This walkthrough follows a 63-residue minibinder designed against a Myb/SANT-like domain-containing protein from Solanoideae. Every structure and every outcome here, for better or worse, comes from computation; none has been checked at the bench.

The target chain: MTRKAKEFTSRDLNVQENSVCVWTNTMDDTLVDAYCHEDALGHRVGGIFTTHAMDNILKELQFKFPDKVINKEKIHNQMKIIKRQFTKYYDTFHQSGMSGFAWDPITHKWDAEPEVWDQLIQAKPQAAELKNKSFRNYEKLVMLYGNDRATEKHVETGSDMLKRECS

The starting binder: SPTLAELLANPENRKLYEEIKDGLLDFSDDEAEEAGIDIAGEPTEEDKVAFLLRLIRAEEARQ

Modelled complex:
Amino acid sequence: MTRKAKEFTSRDLNVQENSVCVWTNTMDDTLVDAYCHEDALGHRVGGIFTTHAMDNILKELQFKFPDKVINKEKIHNQMKIIKRQFTKYYDTFHQSGMSGFAWDPITHKWDAEPEVWDQLIQAKPQAAELKNKSFRNYEKLVMLYGNDRATEKHVETGSDMLKRECS
Amino acid sequence: SPTLAELLANPENRKLYEEIKDGLLDFSDDEAEEAGIDIAGEPTEEDKVAFLLRLIRAEEARQ
């Protein structure tokens, strides 16, 4: 009896009900690329994308995915999800006290000795998938948000913390 | 600290605010946490003032 398996095709919509836009990997790629494009055009002030940038991003996504219900609110929500996932991934390999991991720019993965991976996975079992997979759009997300994080932490925590000053 | 109304009395600040107000909905958790802002709800007037001041100072003072 395979009827029930076919009826579960829409189980990817695991949120409330209708009207929820389910984002595919291709839609996420397009979204990140659109943000990068607007950034390169200078449509970003102090790390915040302008209304003009958001208008352009919306138009691009609606054009490429006309069968999806896309608006600015859904774009913001999805980019927050991507950024949150990126931040957790980024911070895992940039946290104070972390050692033995290095980014491989050829494979686009974090790499380390087996013992270092075993220790991380024992503490954080979900990290096992990071060993054999790159984070989707990682280098683009580093361009969008990595420098801002480093600059923000450098100004507030890095040098100031080492010099023991937090007035 | 100035109020939002005081900041927006300056036409340049009002123009900047209108240009970025949609982008303010892209608050990262790190940006909100650093500023002491609760991002579980919509930005308050004080949140908007704090971010707007930060942007104005970054744009003007660049030193």

The changes below fall on the binder's second helix, its third helix and the loop between them. The starting design has no dependable modelled placement on the target, so its contacts cannot be read residue by residue. It serves as the first reference, meaning the best design so far, and a variant replaces it only if its predicted binding is better.

### Phe27 and Asp30

Problem: Both residues sit on the binder's second helix, with no reliable contacts to report. What happens with p.Phe27Leu, which swaps an aromatic ring for a smaller aliphatic chain, and p.Asp30Glu, which keeps the negative charge but lengthens its arm?

Solution: The predicted effect is negative, and the reference stays. The variant has no trustworthy placement either, so the contacts cannot explain the drop or divide it between the two changes.

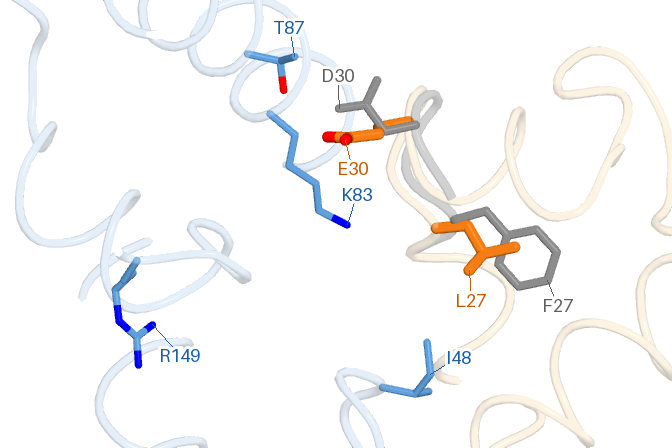
p.Phe27Leu and p.Asp30Glu, with old side chains in gray, new ones in orange and target residues Ile48, Lys83, Thr87 and Arg149 in blue. The close-ups each come from a single predicted structure, whose polar contacts are dashed; the text follows the consensus of the predictions, so the two can differ.

### Asp22, Asp26 and Phe27

Problem: Still on the second helix, p.Asp22Asn and p.Asp26Gln each remove a negative charge, while p.Phe27Asp puts one where an aromatic ring was. The old contacts remain unreadable. Does this redistribution of charge help?

Solution: Computed binding goes down, and the changes are dropped. With no clear placement before or after, the cause stays open.

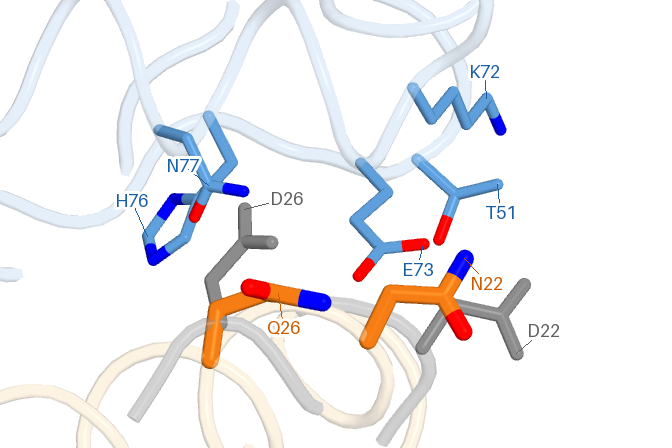
p.Asp22Asn and p.Asp26Gln, the old binder laid onto the new pose, near target residues Thr51, Lys72, Glu73, His76 and Asn77.

### Ile20 and Leu25

Problem: In the reference, neither second-helix residue has a contact that can be trusted. How does the design respond to p.Ile20Phe, which adds an aromatic ring, and p.Leu25Pro, which brings in a rigid residue?

Solution: The pair is computed to be favorable, and both changes carry forward. A readable interface now appears: Phe20 rests against target Val45, Ile48 and Thr50, and Pro25 against target His76. The larger ring probably suits the mostly nonpolar patch, though the two changes were not separated.

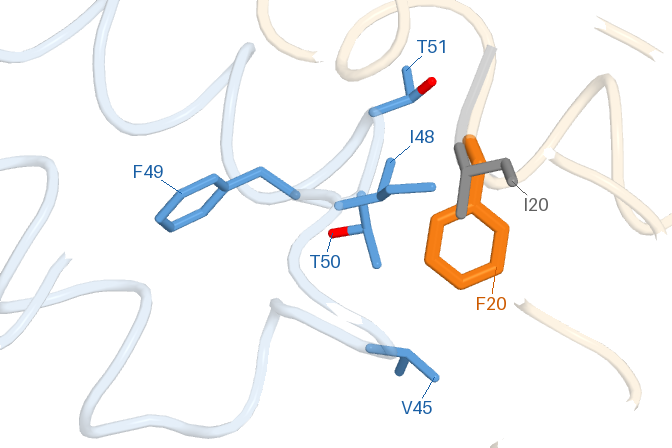
p.Ile20Phe beside target residues Val45, Ile48, Phe49, Thr50 and Thr51.

### Glu19, Leu24 and Leu55

Problem: Glu19 hydrogen-bonds to target Thr51 through its own backbone. Leu24 grazes target Ile48, and Leu55, on the third helix, grazes Gly46 and Ile48. What do p.Glu19Ile, p.Leu24Asn and p.Leu55Tyr do together?

Solution: A large predicted loss, so the reference holds. The variant's placement is too uncertain to show new contacts. One plausible factor is polar Asn24 replacing a nonpolar neighbor of Ile48, but the three changes cannot be told apart.

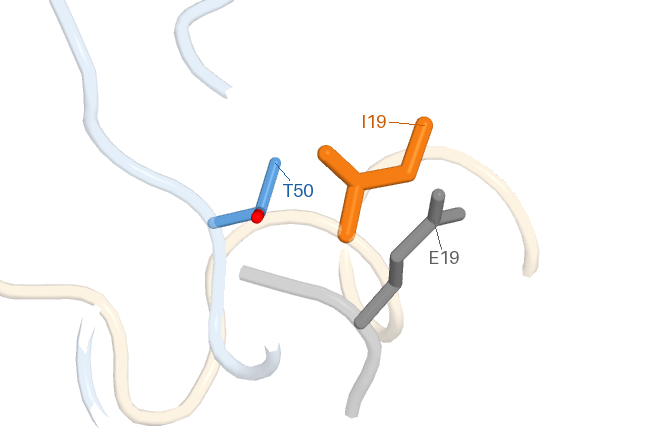
p.Glu19Ile beside target residue Thr50.

### Glu19, Gly23 and Glu59

Problem: Glu19 again offers its backbone to Thr51. Gly23 lies lightly against target Ile48, Phe49 and Met54, and Glu59, on the third helix, lies against Val45 and Gly46. Can the binder accept p.Glu19Gln, p.Gly23Ser and p.Glu59Asn?

Solution: It is computed to be strongly unfavorable, and none is kept. No dependable new contacts emerge. Gly23 has no side chain, so even small Ser23 may crowd that spot, but its share of the loss is unknown.

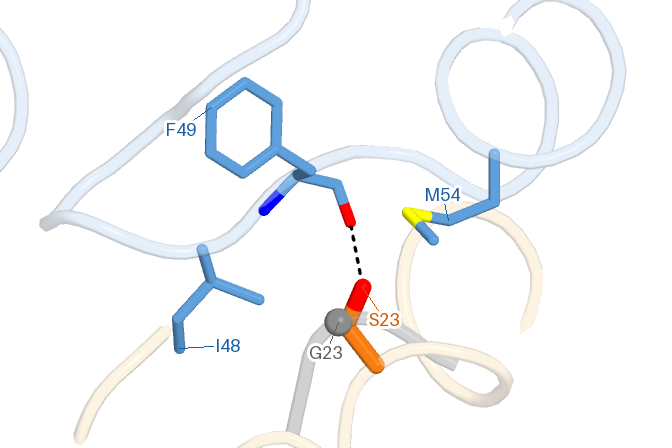
p.Gly23Ser beside target residues Ile48, Phe49 and Met54.

### Glu18, Glu19 and Gly23

Problem: Glu18 and Glu19 both reach Thr51 by backbone hydrogen bonds, and Gly23 skims Ile48, Phe49 and Met54. What follows from p.Glu18Arg, p.Glu19Met and p.Gly23Ala, which remove two negative charges, add a positive one and place a methyl group on the glycine?

Solution: Computed binding goes down, and the reference is unchanged. The new contacts are unresolved. Backbone bonds do not depend directly on side-chain identity, so the old contacts do not explain the result.

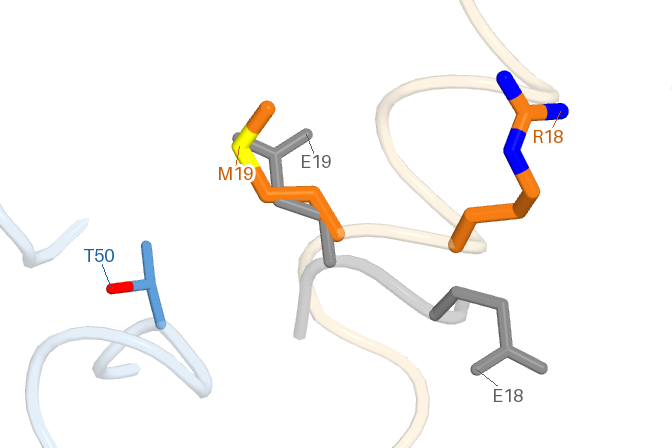
p.Glu18Arg and p.Glu19Met beside target residue Thr50.

### Asp22 and Gly23

Problem: Asp22 is busy: it forms a salt bridge with target Lys72, rests against Thr51, Met54 and Lys72, and hydrogen-bonds through its backbone to Thr51 and His76, although target Asp55 brings a like charge close. Gly23 is the slim neighbor facing Ile48, Phe49 and Met54. Would p.Asp22Leu and p.Gly23Trp trade well?

Solution: There is a large predicted loss, and both changes are set aside. No new contact can be trusted. Leu22 cannot form the salt bridge with Lys72, which likely contributes, though bulky Trp23 arrived with it.

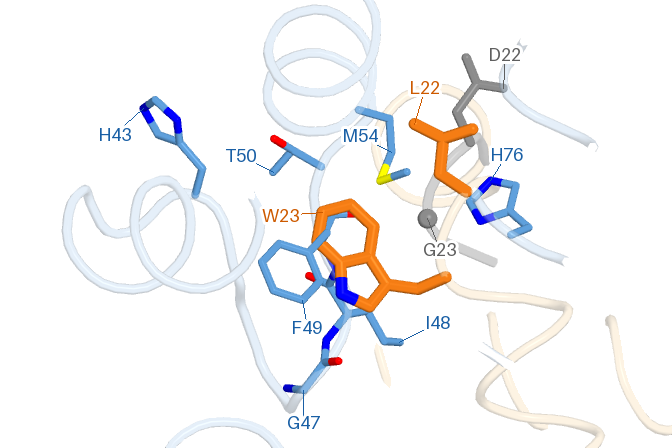
p.Asp22Leu and p.Gly23Trp, the variant laid onto the earlier design's pose, near target residues His43, Gly47, Ile48, Phe49, Thr50, Met54 and His76.

### Phe20 and Glu59

Problem: Phe20 covers target Val45, Ile48 and Thr50, while Glu59 lies on Val45 and Gly46. What do p.Phe20His, a smaller and more polar ring, and p.Glu59Lys, a reversal of charge, do?

Solution: The predicted effect is negative and large, so Phe20 and Glu59 remain. Without a settled placement for the variant, the contacts do not say which change is responsible.

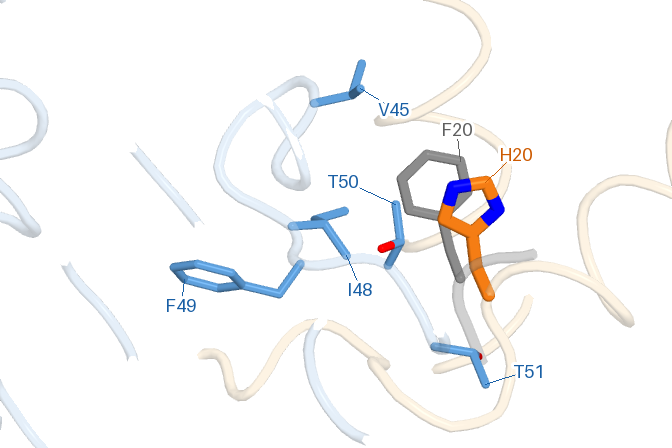
p.Phe20His, the variant laid onto the earlier design's pose, near target residues Val45, Ile48, Phe49, Thr50 and Thr51.

### Glu19 and Ile56

Problem: Glu19 keeps its backbone link to Thr51, and Ile56, on the third helix, rests on target Val45 and Ile48. Do p.Glu19Thr and the slight trim p.Ile56Val leave binding intact?

Solution: Not by this prediction: the pair is computed to be unfavorable and is not adopted. The new contacts are unclear. Val56 offers a little less nonpolar surface, a possible but unisolated cause.

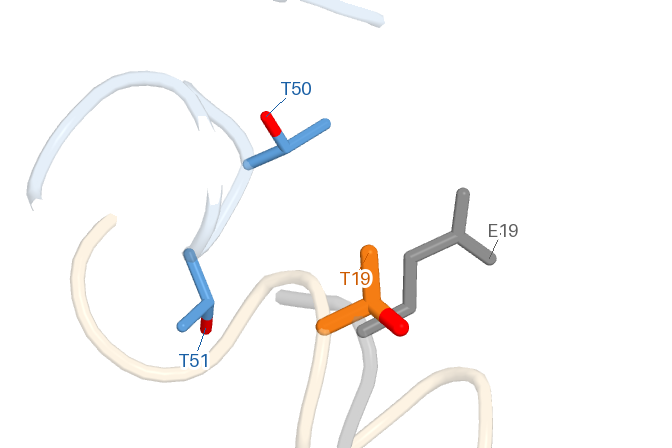
p.Glu19Thr, the variant laid onto the earlier design's pose, near target residues Thr50 and Thr51.

### Gly23 and Glu31

Problem: Gly23 sits close to Ile48, Phe49 and Met54, and Glu31, further along the second helix, forms a salt bridge with target Lys83. What is the effect of p.Gly23Asn and p.Glu31Gln?

Solution: Computed binding goes down sharply, and the reference survives. No firm replacement contacts appear. Neutral Gln31 cannot keep a salt bridge with Lys83, which may matter, but Asn23 also adds bulk.

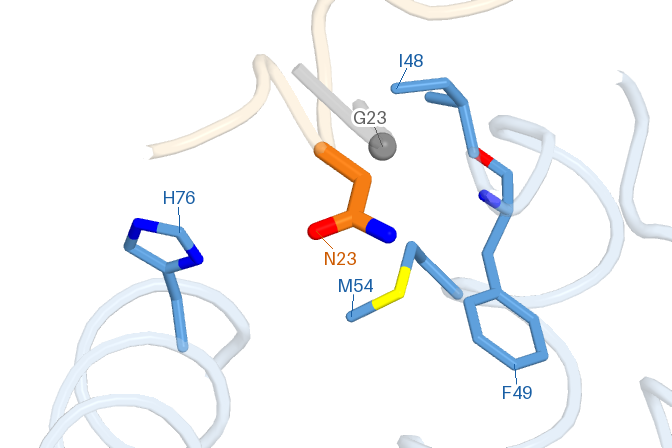
p.Gly23Asn beside target residues Ile48, Phe49, Met54 and His76.

### Phe20 and Asp26

Problem: Phe20 lies over Val45, Ile48 and Thr50. Asp26 hydrogen-bonds to target Tyr35 and His76 and touches the Tyr35 surface. Would a larger aromatic, p.Phe20Trp, and a longer acid, p.Asp26Glu, do the same jobs?

Solution: A large predicted loss says otherwise, and neither is retained. The variant's contacts cannot be assigned. Both newcomers keep the general chemistry but are bigger, so size may be the difficulty.

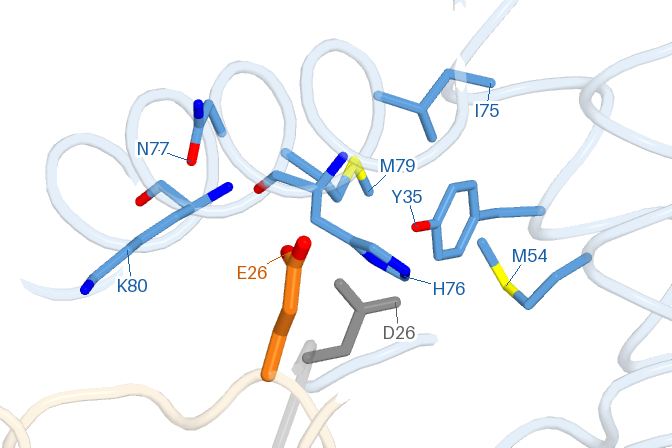
p.Asp26Glu, the variant laid onto the earlier design's pose, near target residues Tyr35, Met54, Ile75, His76, Asn77, Met79 and Lys80.

### Glu19 and Phe20

Problem: Next to Glu19, with its backbone bonds to Thr51, Phe20 covers Val45, Ile48 and Thr50. How does this stretch take two positive charges, p.Glu19Lys and p.Phe20Lys?

Solution: The double change is computed to be strongly unfavorable and goes no further. No reliable new contacts form. A charged Lys20 is probably a poor substitute for an aromatic ring on a mostly nonpolar patch, though Lys19 may share the blame.

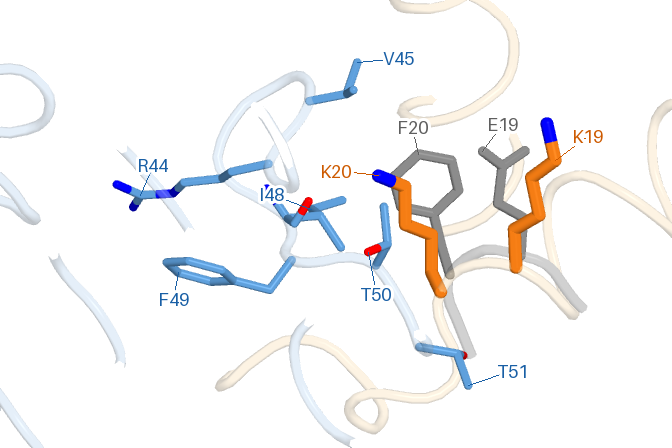
p.Glu19Lys and p.Phe20Lys, the variant laid onto the earlier design's pose, near target residues Arg44, Val45, Ile48, Phe49, Thr50 and Thr51.

### Phe20 and Asp26, small and aromatic

Problem: The same two contact sites, Phe20 on Val45, Ile48 and Thr50 and Asp26 with Tyr35 and His76, now receive p.Phe20Ala and p.Asp26Tyr. Can a ring at position 26 make up for one lost at position 20?

Solution: The predicted effect is again negative and large, and the reference stands. The new side chains have no dependable contacts. Ala20 is likely too small to cover what Phe20 covered, but Tyr26 also gives up a negative charge.

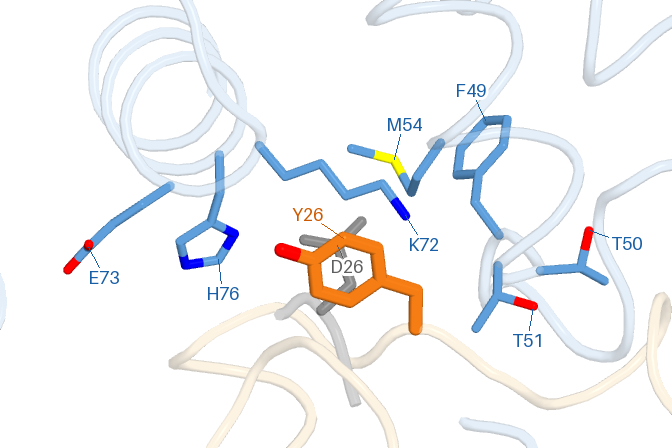
p.Asp26Tyr near target residues Phe49, Thr50, Thr51, Met54, Lys72, Glu73 and His76.

### Glu33 and Leu55

Problem: Glu33, on the second helix, has no lasting contact with the target, and Leu55, on the third, only brushes Gly46 and Ile48. What do p.Glu33Thr and p.Leu55Val change?

Solution: Computed binding goes up, and both changes join the reference. Thr33 still makes no lasting contact, whereas Val55 now rests properly against Gly46 and Ile48. The smaller nonpolar side chain may fit better here, though the gain belongs to the pair.

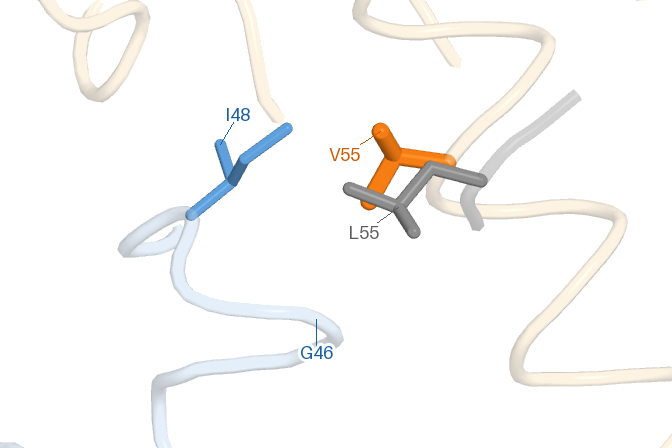
p.Leu55Val beside target residues Gly46 and Ile48.

### Ser28, Asp29 and Ile39

Problem: Ser28 and Asp29, on the second helix, and Ile39, in the following loop, all lack lasting target contacts. What happens with p.Ser28Leu, p.Asp29Asn and p.Ile39Glu?

Solution: A large predicted gain, and all three carry forward. The binder shifts on the target. Asn29 rests on target Lys80 and Glu39 forms a salt bridge with it, while Leu28 stays out of contact. Asp26 gives up Lys80 for hydrogen bonds to Tyr35 and His76, Pro25 meets His76, and Leu52 lets go of Ile48. Opposite charges at Glu39 and Lys80 probably help, but the three changes were not separated.

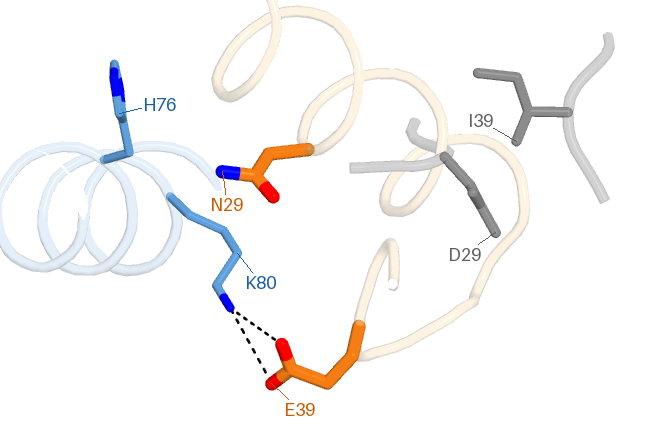
p.Asp29Asn and p.Ile39Glu, the old binder laid onto the new pose, near target residues His76 and Lys80.

### Glu18 and Arg62

Problem: Glu18 bonds to Thr51 through its backbone, and Arg62, near the end of the third helix, lies on Val45. Do p.Glu18His and p.Arg62Met alter binding?

Solution: Hardly at all: the predicted effect is neutral, and the reference keeps Glu18 and Arg62. His18 retains the backbone bond, Met62 still covers Val45, and Glu59 now touches Val45 too. Preserved contacts fit the flat result.

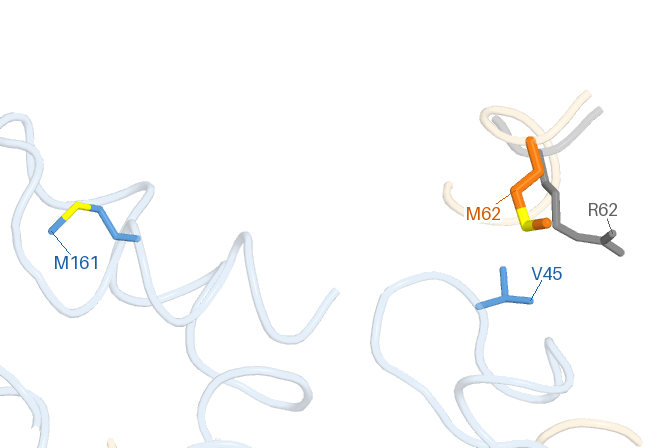
p.Arg62Met beside target residues Val45 and Met161.

### Phe20, Ala32 and Phe51

Problem: Phe20 covers Val45, Ile48 and Thr50; Ala32 grazes target Arg84; Phe51, on the third helix, rests on Ile48. How well do p.Phe20Ile, p.Ala32Asp and p.Phe51Leu replace them?

Solution: Badly, with a large predicted loss; none is kept. Ile20 holds only Thr50, Asp32 finds no steady partner, and Leu51 still reaches Ile48. Elsewhere, Lys21 loses its backbone bond to Thr51 and Thr33 loses Arg84. Leu24 and Phe27 gain Ile48, and Asp26 gains packing on Tyr35, without rescuing the prediction. Ile20's smaller reach is a likely contributor, not a proven one.

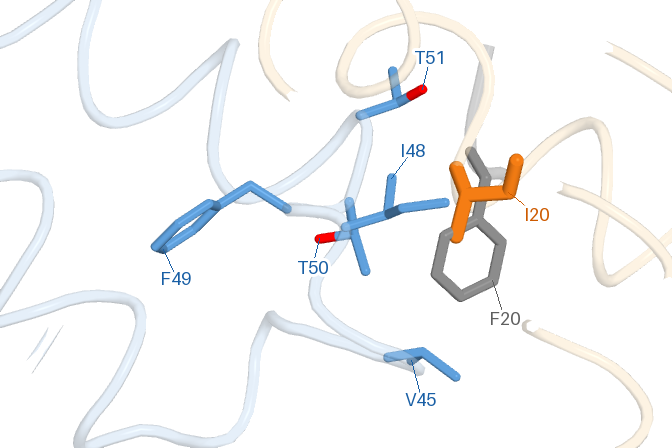
p.Phe20Ile beside target residues Val45, Ile48, Phe49, Thr50 and Thr51.

### Phe20 and Asp38

Problem: Phe20 is on its usual patch of Val45, Ile48 and Thr50, and Asp38, in the loop, bonds to Arg84 through its backbone. What do p.Phe20His and p.Asp38Glu do together?

Solution: Computed binding is about level, so the reference is not replaced. His20 keeps Ile48 and Thr50 but loses Val45; Glu38 keeps the backbone bond and adds a salt bridge with Arg84. The new salt bridge may offset the lost packing, though the pair cannot show this.

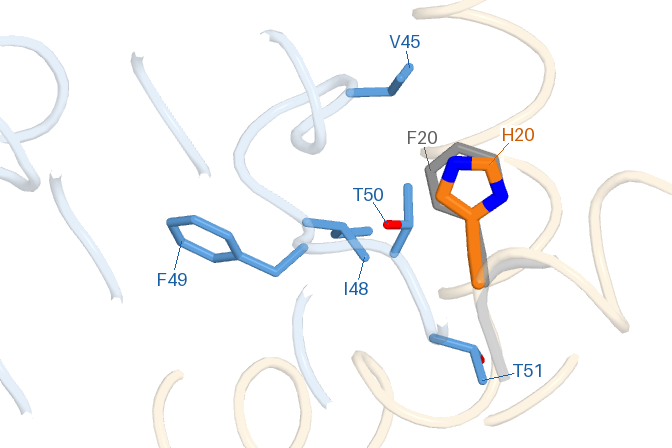
p.Phe20His beside target residues Val45, Ile48, Phe49, Thr50 and Thr51.

### The overall best

The best design is the one reached with p.Ser28Leu, p.Asp29Asn and p.Ile39Glu, which also carries p.Ile20Phe, p.Leu25Pro, p.Glu33Thr and p.Leu55Val. Its predicted gain over the starting design is large, and its modelled placement is confident.

The final binder: SPTLAELLANPENRKLYEEFKDGLPDFLNDEATEAGIDEAGEPTEEDKVAFLLRVIRAEEARQ

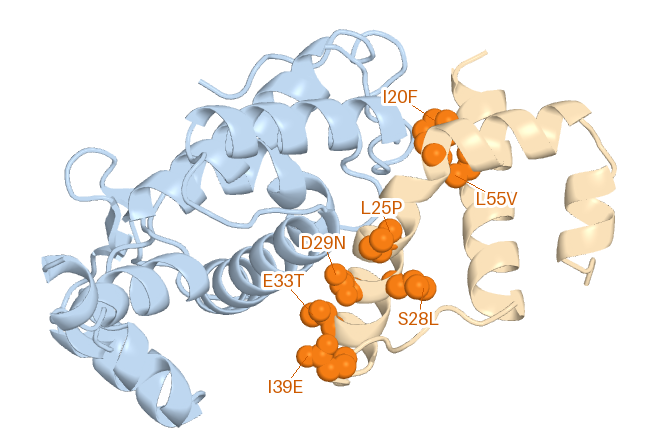
The whole final complex, with the target in pale blue, the binder in pale orange and the side chains that differ from the start as orange spheres.

### What this target wants from a binder

The predictions favor a second helix that lays an aromatic residue on target Val45, Ile48 and Thr50. Phe20 does this best among the residues tried. Ile, Ala, Trp and Lys all came with large predicted losses, always alongside other changes; His did so once but was neutral in the later design.

Nearby, they favor Gly at 23, where Ser, Ala, Asn and Trp all appeared in losing combinations. They also favor Glu at 19, although its backbone contacts with Thr51 do not explain why.

The target's basic residues call for acids: Asp22 for Lys72, Asp30 for Lys83, Glu34 for Arg149 and Glu39 for Lys80. Placement matters, since Asp32 found no partner near Arg84. Asp26 suits Tyr35 and His76; Glu, Gln and Tyr there all accompanied losses.

On the third helix, nonpolar contact with Ile48 and Val45 is favored, through Phe51 and Ala58, with Val55 part of a winning pair. Arg54 adds a side-chain hydrogen bond to the backbone of Gly46, and position 62 tolerates Arg or Met.

What to avoid, on these predictions, is bulk at 23, a positive charge at 20 and the loss of the acids at 22 and 26. Because the changes were tried in groups, each of these is a lean rather than a rule.